# Seen from the side chains: a nanobody against a Lacticaseibacillus sharpeae acyltransferase

The most distinctive residue of this site is an aspartate, a negative charge on a loop near a leucine, a phenylalanine and a valine. The target is an acyltransferase from Lacticaseibacillus sharpeae, possibly one domain of it, and the binder is a 118-residue nanobody. All structures and binding effects here are computed rather than measured, so they may be mistaken.

Target: MSLYSRLIRLVMAPASMCPVPVRIWLLNKCPDIAIDSSALIREKVIISVSGVTIKKNAFINRNCFLYSTSPLSSIVIMENAYIGPNSSLICQSHKIGGSNLRAGEDMFGDIVIGEGSWLGANVTVLPNVKIAKGCVVGAGAVVTKSTEPNGLYVGVPARRIKDLVTM

Starting binder: QVKLEESGGGLVQAGGSLRLSCAASGRTSSFSNMGWFRQTPGKERELVAAIKTLTDRTHYADSVKGRFTISRDNAKSTVYLQMNSLKPEDTAVYYCAANENPDKWEYWGPGTQVTVSS

Folding the sequences together gives this model.
Amino acid sequence: MSLYSRLIRLVMAPASMCPVPVRIWLLNKCPDIAIDSSALIREKVIISVSGVTIKKNAFINRNCFLYSTSPLSSIVIMENAYIGPNSSLICQSHKIGGSNLRAGEDMFGDIVIGEGSWLGANVTVLPNVKIAKGCVVGAGAVVTKSTEPNGLYVGVPARRIKDLVTM
Amino acid sequence: QVKLEESGGGLVQAGGSLRLSCAASGRTSSFSNMGWFRQTPGKERELVAAIKTLTDRTHYADSVKGRFTISRDNAKSTVYLQMNSLKPEDTAVYYCAANENPDKWEYWGPGTQVTVSS
Repeated sequence: MSLYSRLIRLVMAPASMCPVPVRIWLLNKCPDIAIDSSALIREKVIISVSGVTIKKNAFINRNCFLYSTSPLSSIVIMENAYIGPNSSLICQSHKIGGSNLRAGEDMFGDIVIGEGSWLGANVTVLPNVKIAKGCVVGAGAVVTKSTEPNGLYVGVPARRIKDLVTM
Repeated sequence: QVKLEESGGGLVQAGGSLRLSCAASGRTSSFSNMGWFRQTPGKERELVAAIKTLTDRTHYADSVKGRFTISRDNAKSTVYLQMNSLKPEDTAVYYCAANENPDKWEYWGPGTQVTVSS
């Protein structure tokens, strides 16, 4: 990630004084960011990942955290997805190491938030999780595995508890 | 069952151009990245360029930025490396590679030699 890209992201993250269209336009100057002009990104969203794509009418509420140190990780937030406040999309973890250093070998992944899906407040999404289209993830859930379409997922770890209508 | 096959290598004069191709077959829909590595004798393979299969976002090694371009065809089964302004230090075996997770390259082609004469 270039210094230019880092500086833009830092300046724009708390930008409650900057109109959303200007904020999105500036973020899109970063070569590793592609945000549709209709998307809405609230204040204090931290984008600390090299590859971010945010599709039309997607919404990211305040204090969300998007993270990886790998330049090959990406986060894709599909059309009409809604990310509740204080949610974290984490593309990096560790394999469990020995008792002298439990945070062992680095592990990286991608995250996709499927079309129309709604994540509640304080949701954590782990590496290599694809939230399928039309899902609802309950507040406070930790999503450790990819979901199937049109389901309500809750808890730690998140589990599907209900099928949602498809129309 | 995934198979990667490179083509387009050869001998070229410094300052010249080559286009490498990599055809992928088998179950390619699970790929996260496709890319190109290169290796000179006695050294480790190094990543040259990568392309994200879902978004076509690209990544390049500093040594090739502005000279090399990675791309994919409309069918997304073939990845290209356009190498312009070639230098003798670009001489290496070039490998096509793919992964299902970032930074863990699972699939490799047999490699194609690129030689840049001074």

Numbering is sequential along each chain, not Kabat or IMGT. Each mutant is built on the running best, initially the starting binder.

## 1. S32F/D103G

The S32F/D103G mutant is predicted to engage the target less strongly than the running best. Originally, binder S32 in CDR1 hydrogen-bonds to target D110, while binder D103 in CDR3 hydrogen-bonds to target S70 and rests against F108. Both polar side chains disappear, but the mutant cannot be placed reliably and neither substitution can be blamed alone. Both are dropped.

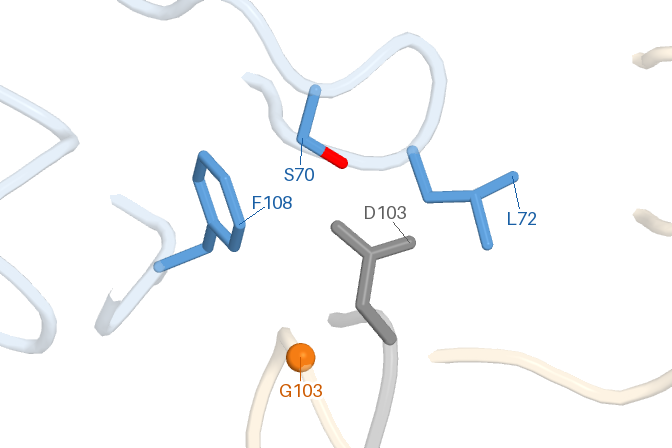
D103G laid onto the earlier pose, with the old side chain gray, the new residue orange, and target S70, L72 and F108 blue. In every panel, a dashed line is a polar contact in that particular model; only those that persist from model to model count as bonds in the text.

## 2. H59L

Introduced into this binder, H59L is about neutral for predicted binding. At this CDR2 position, leucine touches target P71 and L72 just as histidine does, which suggests that the imidazole offers nothing special. Binder P102 also loses contact with target D110. The running best keeps H59.

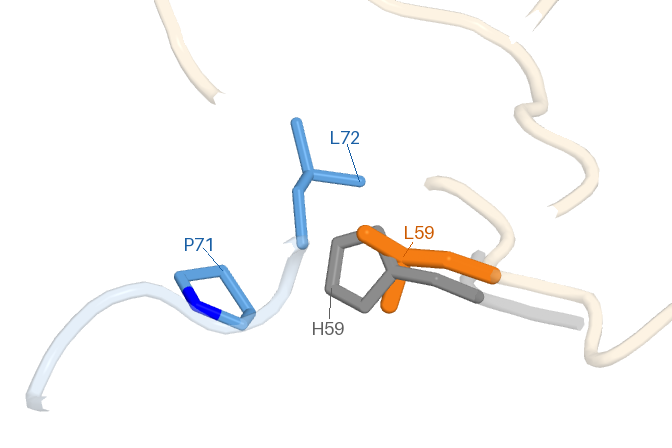
H59L beside target P71 and L72.

## 3. D103V

For D103V, the computed effect is strongly unfavorable. Valine cannot reproduce the aspartate's hydrogen bond to target S70, and no dependable pose emerges. Being next to target F108 apparently does not make this a place for a hydrophobic residue. D103 stays.

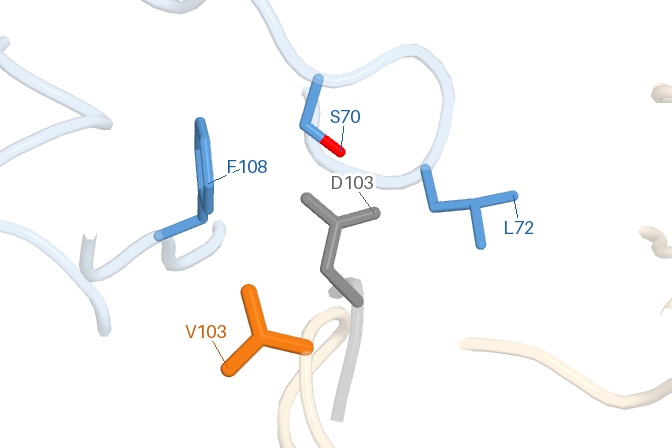
D103V with target S70, L72 and F108.

## 4. D103L

D103L, placed in the running best, shifts predicted binding sharply for the worse. Leucine reaches farther than valine and lacks its beta branch, yet this binder has no convincing placement either. Losing the carboxylate that bonds to target S70 looks a likelier cause than one awkward shape, and the aspartate remains.

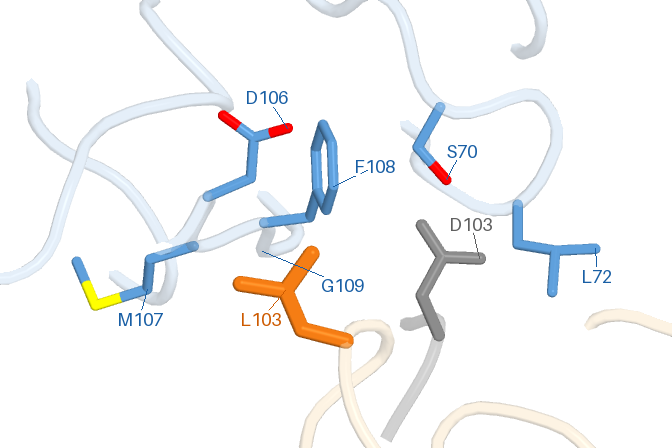
D103L laid onto the earlier pose, near target S70, L72, M107 and F108.

## 5. T55S/P102G

With T55S/P102G, modelled binding suffers badly. Binder T55 in CDR2 only grazes target T53 and V76, whereas binder P102 in CDR3 nestles against target L72, S73, F108, G109 and D110. Glycine would remove that packing and loosen the loop, but the new geometry is uncertain and the substitutions are not tested separately. Neither is kept.

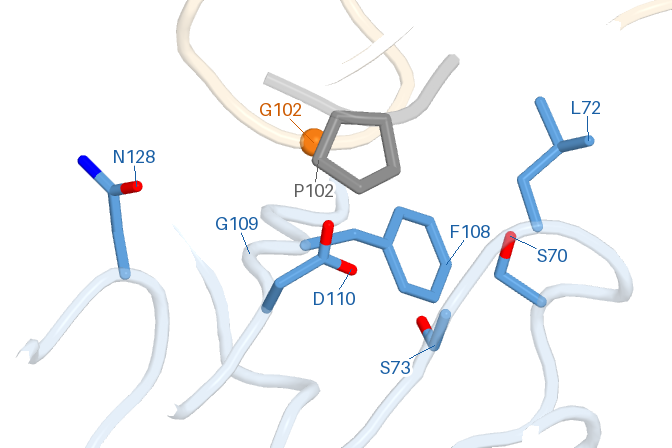
P102G among target L72, S73, F108, G109 and D110.

## 6. S32G/D103R

The S32G/D103R mutant is expected to engage the target far less strongly than the running best. Glycine removes the hydroxyl that bonds to target D110, and arginine puts a long cation where an anion meets target S70 and F108. Either could hurt, and there is no trustworthy pose to consult. The starting binder stands.

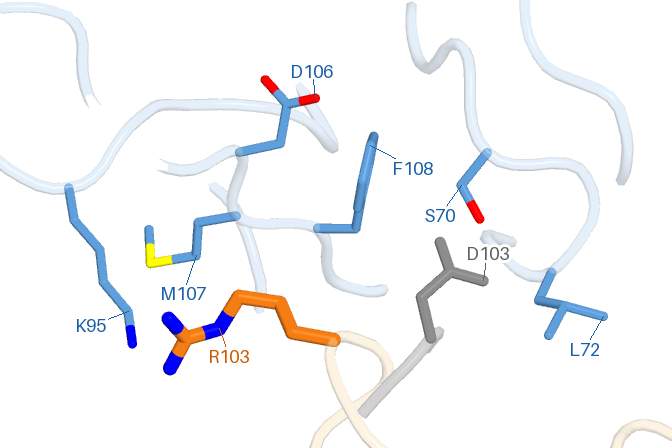
D103R laid onto the earlier pose, near target S70, K95, D106 and F108.

## 7. L54Y/P102I

In this binder, L54Y/P102I is a predicted improvement. In CDR2, tyrosine keeps the leucine's contact with target V76 and extends to V112 and K130. In CDR3, isoleucine retains the proline's partners except target S73.

The pose also shifts. Binder S32 now leans on target D110, and both S32 and the binder's S30 backbone hydrogen-bond to target K130. Meanwhile, binder H59 leaves target P71 and L72, and binder R57 leaves target G51. Wider hydrophobic coverage and the new CDR1 bonds plausibly outweigh those losses. Credit belongs to the pair, which becomes the running best.

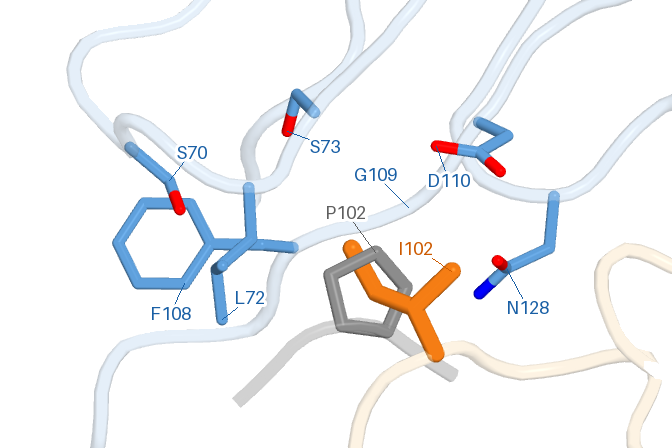
P102I with target L72, S73, F108, G109 and D110.

## 8. F31L/Y54W

For F31L/Y54W, the prediction is favorable. Binder residue 31 in CDR1 merely brushes target K130 before and after. Binder W54 keeps target V76 and V112 and trades K130 for M78, giving the broad indole a nonpolar set of partners. That is an appealing explanation, although no mutant isolates it. Both substitutions are carried forward.

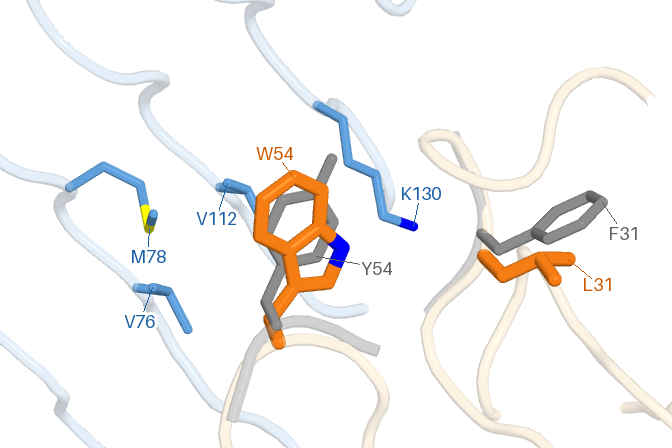
Y54W and F31L with target V76, M78, V112 and K130.

## 9. K52H

Placed in the running best, K52H shifts modelled binding steeply downward. Binder K52 in CDR2 forms a salt bridge with target D110, hydrogen-bonds to the backbone of target L72 and lies along S74. Histidine is shorter and mostly neutral, so it probably cannot do the same job. The mutant finds no reliable orientation and is discarded.

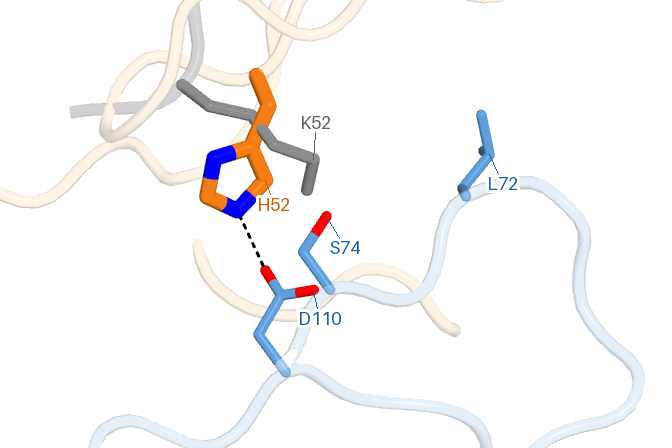
K52H near target L72, S74 and D110.

## 10. S30R/S32R

With S30R/S32R, predicted binding suffers heavily. Binder S30 bonds to target K130 through its backbone, and binder S32 bonds to target D110 and K130. Arginines could crowd this spot and repel the lysine, but without a credible complex that remains a guess about the pair. Both serines stay.

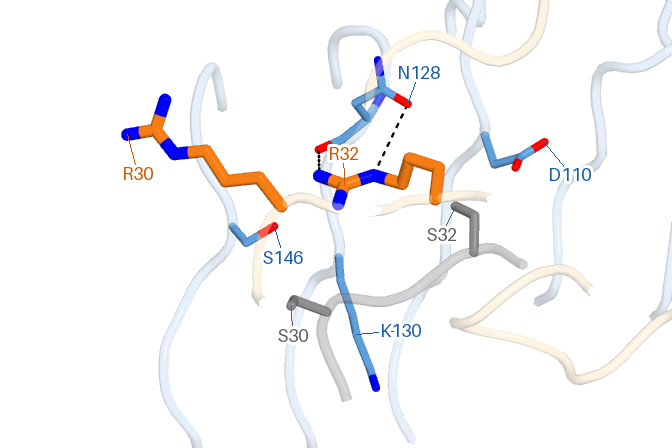
S32R and S30R with target D110, N128, K130 and S146.

## 11. N101D

The N101D mutant is computed to engage the target much less strongly than the running best. Binder N101 in CDR3 touches and hydrogen-bonds to target N128. Aspartate has nearly the same shape, so the added charge or the lost amide donor is the likely trouble. Its own contacts cannot be assigned, and N101 is retained.

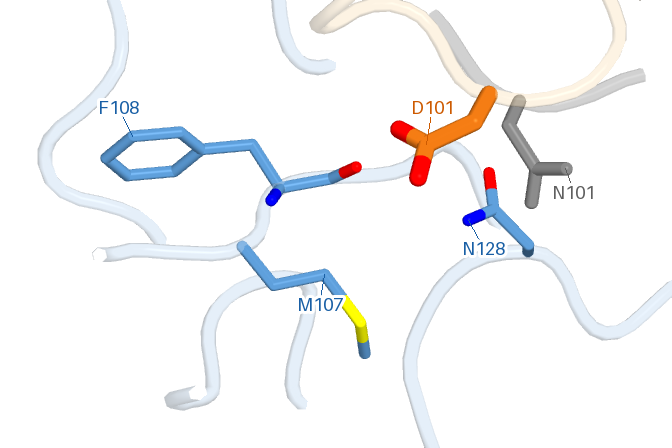
N101D near target M107, F108 and N128.

## 12. I102V

Introduced here, I102V is a setback for predicted binding. Valine still meets target L72, F108 and G109, and adds a backbone-to-backbone hydrogen bond with F108, but no longer reaches D110. Elsewhere, binder W54 swaps target M78 for K130, binder R57 loses a salt bridge with target D32, and binder E100 loses a backbone hydrogen bond to target K130. One missing carbon seems to unsettle the wider interface, and I102 stays.

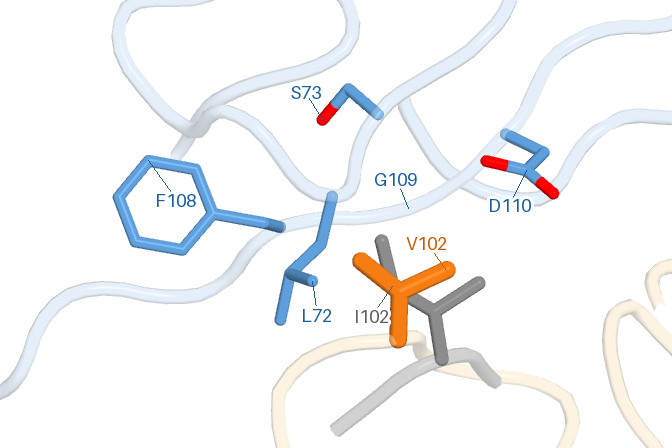
I102V with target L72, S73, F108, G109 and D110.

## 13. K52M/T55H

For K52M/T55H, the modelled effect is very unfavorable. Methionine approximates lysine's shape but lacks the ammonium group that binds target D110 and the L72 backbone. Histidine adds bulk where threonine skims target T53 and V76. The result fits a need for lysine's charge, though the pose is unresolved and T55H may contribute. Neither is adopted.

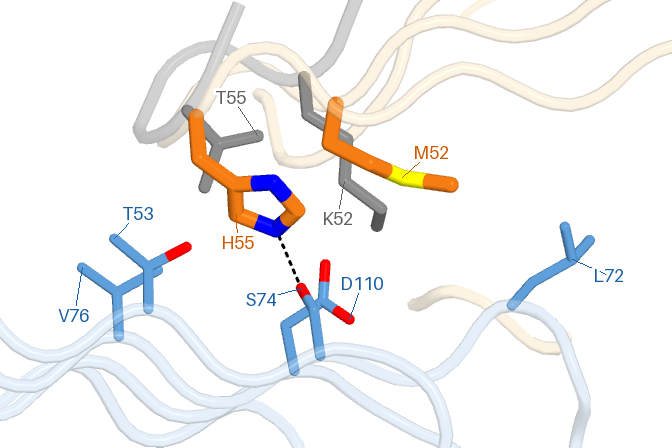
K52M and T55H with target T53, L72, S74, V76 and D110.

## 14. S32K

S32K, placed in the running best, greatly weakens predicted binding. Lysine might seem a natural partner for target D110, but the serine it replaces also bonds to target K130. A long cation may be too bulky or too close to a like charge, although no firm pose confirms either. It is not kept.

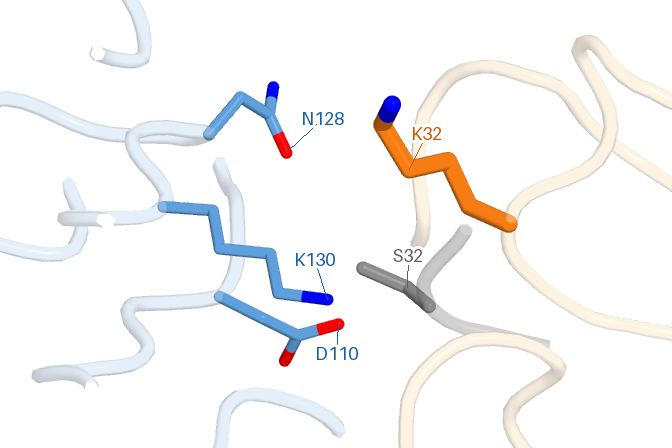
S32K near target D110, N128 and K130.

## 15. S32G

With S32G, computed binding suffers severely, and the binder's placement becomes uncertain. Glycine removes the side chain that meets target D110 and K130 and makes CDR1 more flexible. Since both shrinking and enlarging this residue do poorly, the position appears to prefer something small and polar. S32 remains.

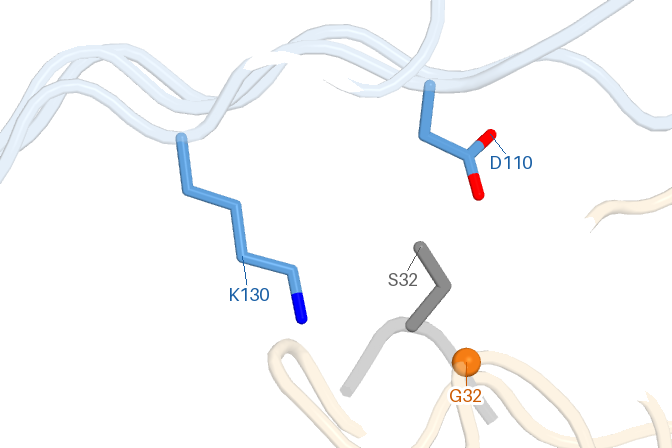
S32G beside target D110 and K130.

## 16. K52S/D103Y

The K52S/D103Y mutant is predicted to engage the target far more weakly than the running best. Serine cannot replace the salt bridge to target D110. Tyrosine displaces an aspartate that now sits against target F108 and hydrogen-bonds to its backbone. No usable pose results, and since both positions are sensitive to single substitutions, either could be responsible. The pair is dropped.

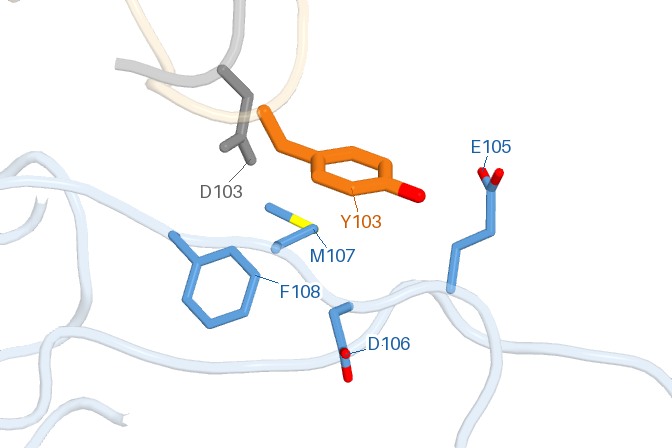
D103Y near target E105, D106, M107 and F108.

## 17. S30I

Introduced into this binder, S30I is an improvement for predicted binding and is kept. The hydrogen bond from this CDR1 position to target K130 uses the binder's backbone, so it survives. Isoleucine gains no evident contact, and binder S32 loses its hydrogen bond to target D110. The contacts do not explain the gain.

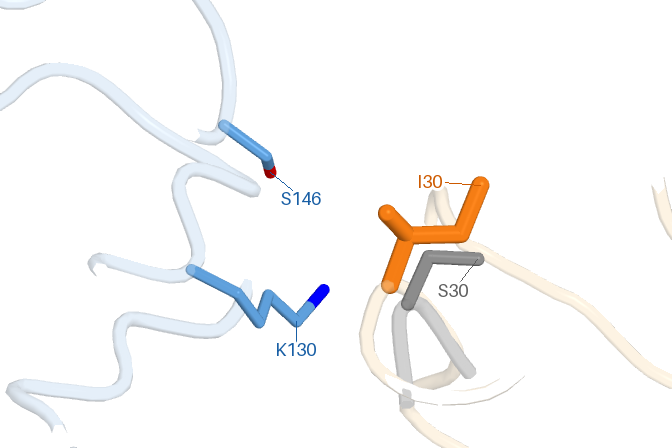
S30I beside target K130 and S146.

## What this target wants

The overall best design carries S30I/F31L/L54W/P102I. Its predicted binding is far better than that of the starting binder, with moderate confidence in the modelled interface.

Final binder: QVKLEESGGGLVQAGGSLRLSCAASGRTSILSNMGWFRQTPGKERELVAAIKTWTDRTHYADSVKGRFTISRDNAKSTVYLQMNSLKPEDTAVYYCAANENIDKWEYWGPGTQVTVSS

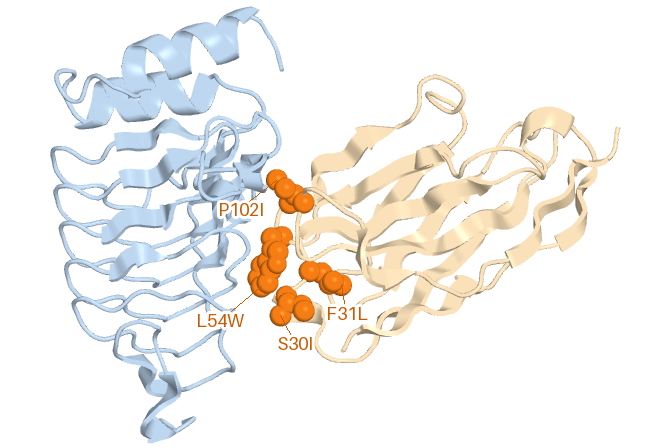
The final complex, with the target pale blue, the binder pale orange and side chains that differ from the start as orange spheres.

The predictions favor substantial hydrophobic side chains at binder positions 54 and 102: a large aromatic at 54 over target V76, M78 and V112, and isoleucine rather than valine at 102 against target L72 and F108 through D110. Isoleucine is also favored at binder position 30, for unclear reasons, while position 59 accepts histidine or leucine in the starting pose.

Around that packing, they favor specific polar residues: binder K52 for target D110, a small S32 for target K130, a neutral N101 against target N128, and D103 at the backbone of target F108. Binder R27 and R57 form modelled salt bridges with target E148 and D32, respectively, though no mutant tests them.

On these predictions, avoid removing the binder's charge at 52, putting a hydrophobic residue at 103 or an acid at 101, shortening 102, or replacing serine 32 with glycine or a long cation.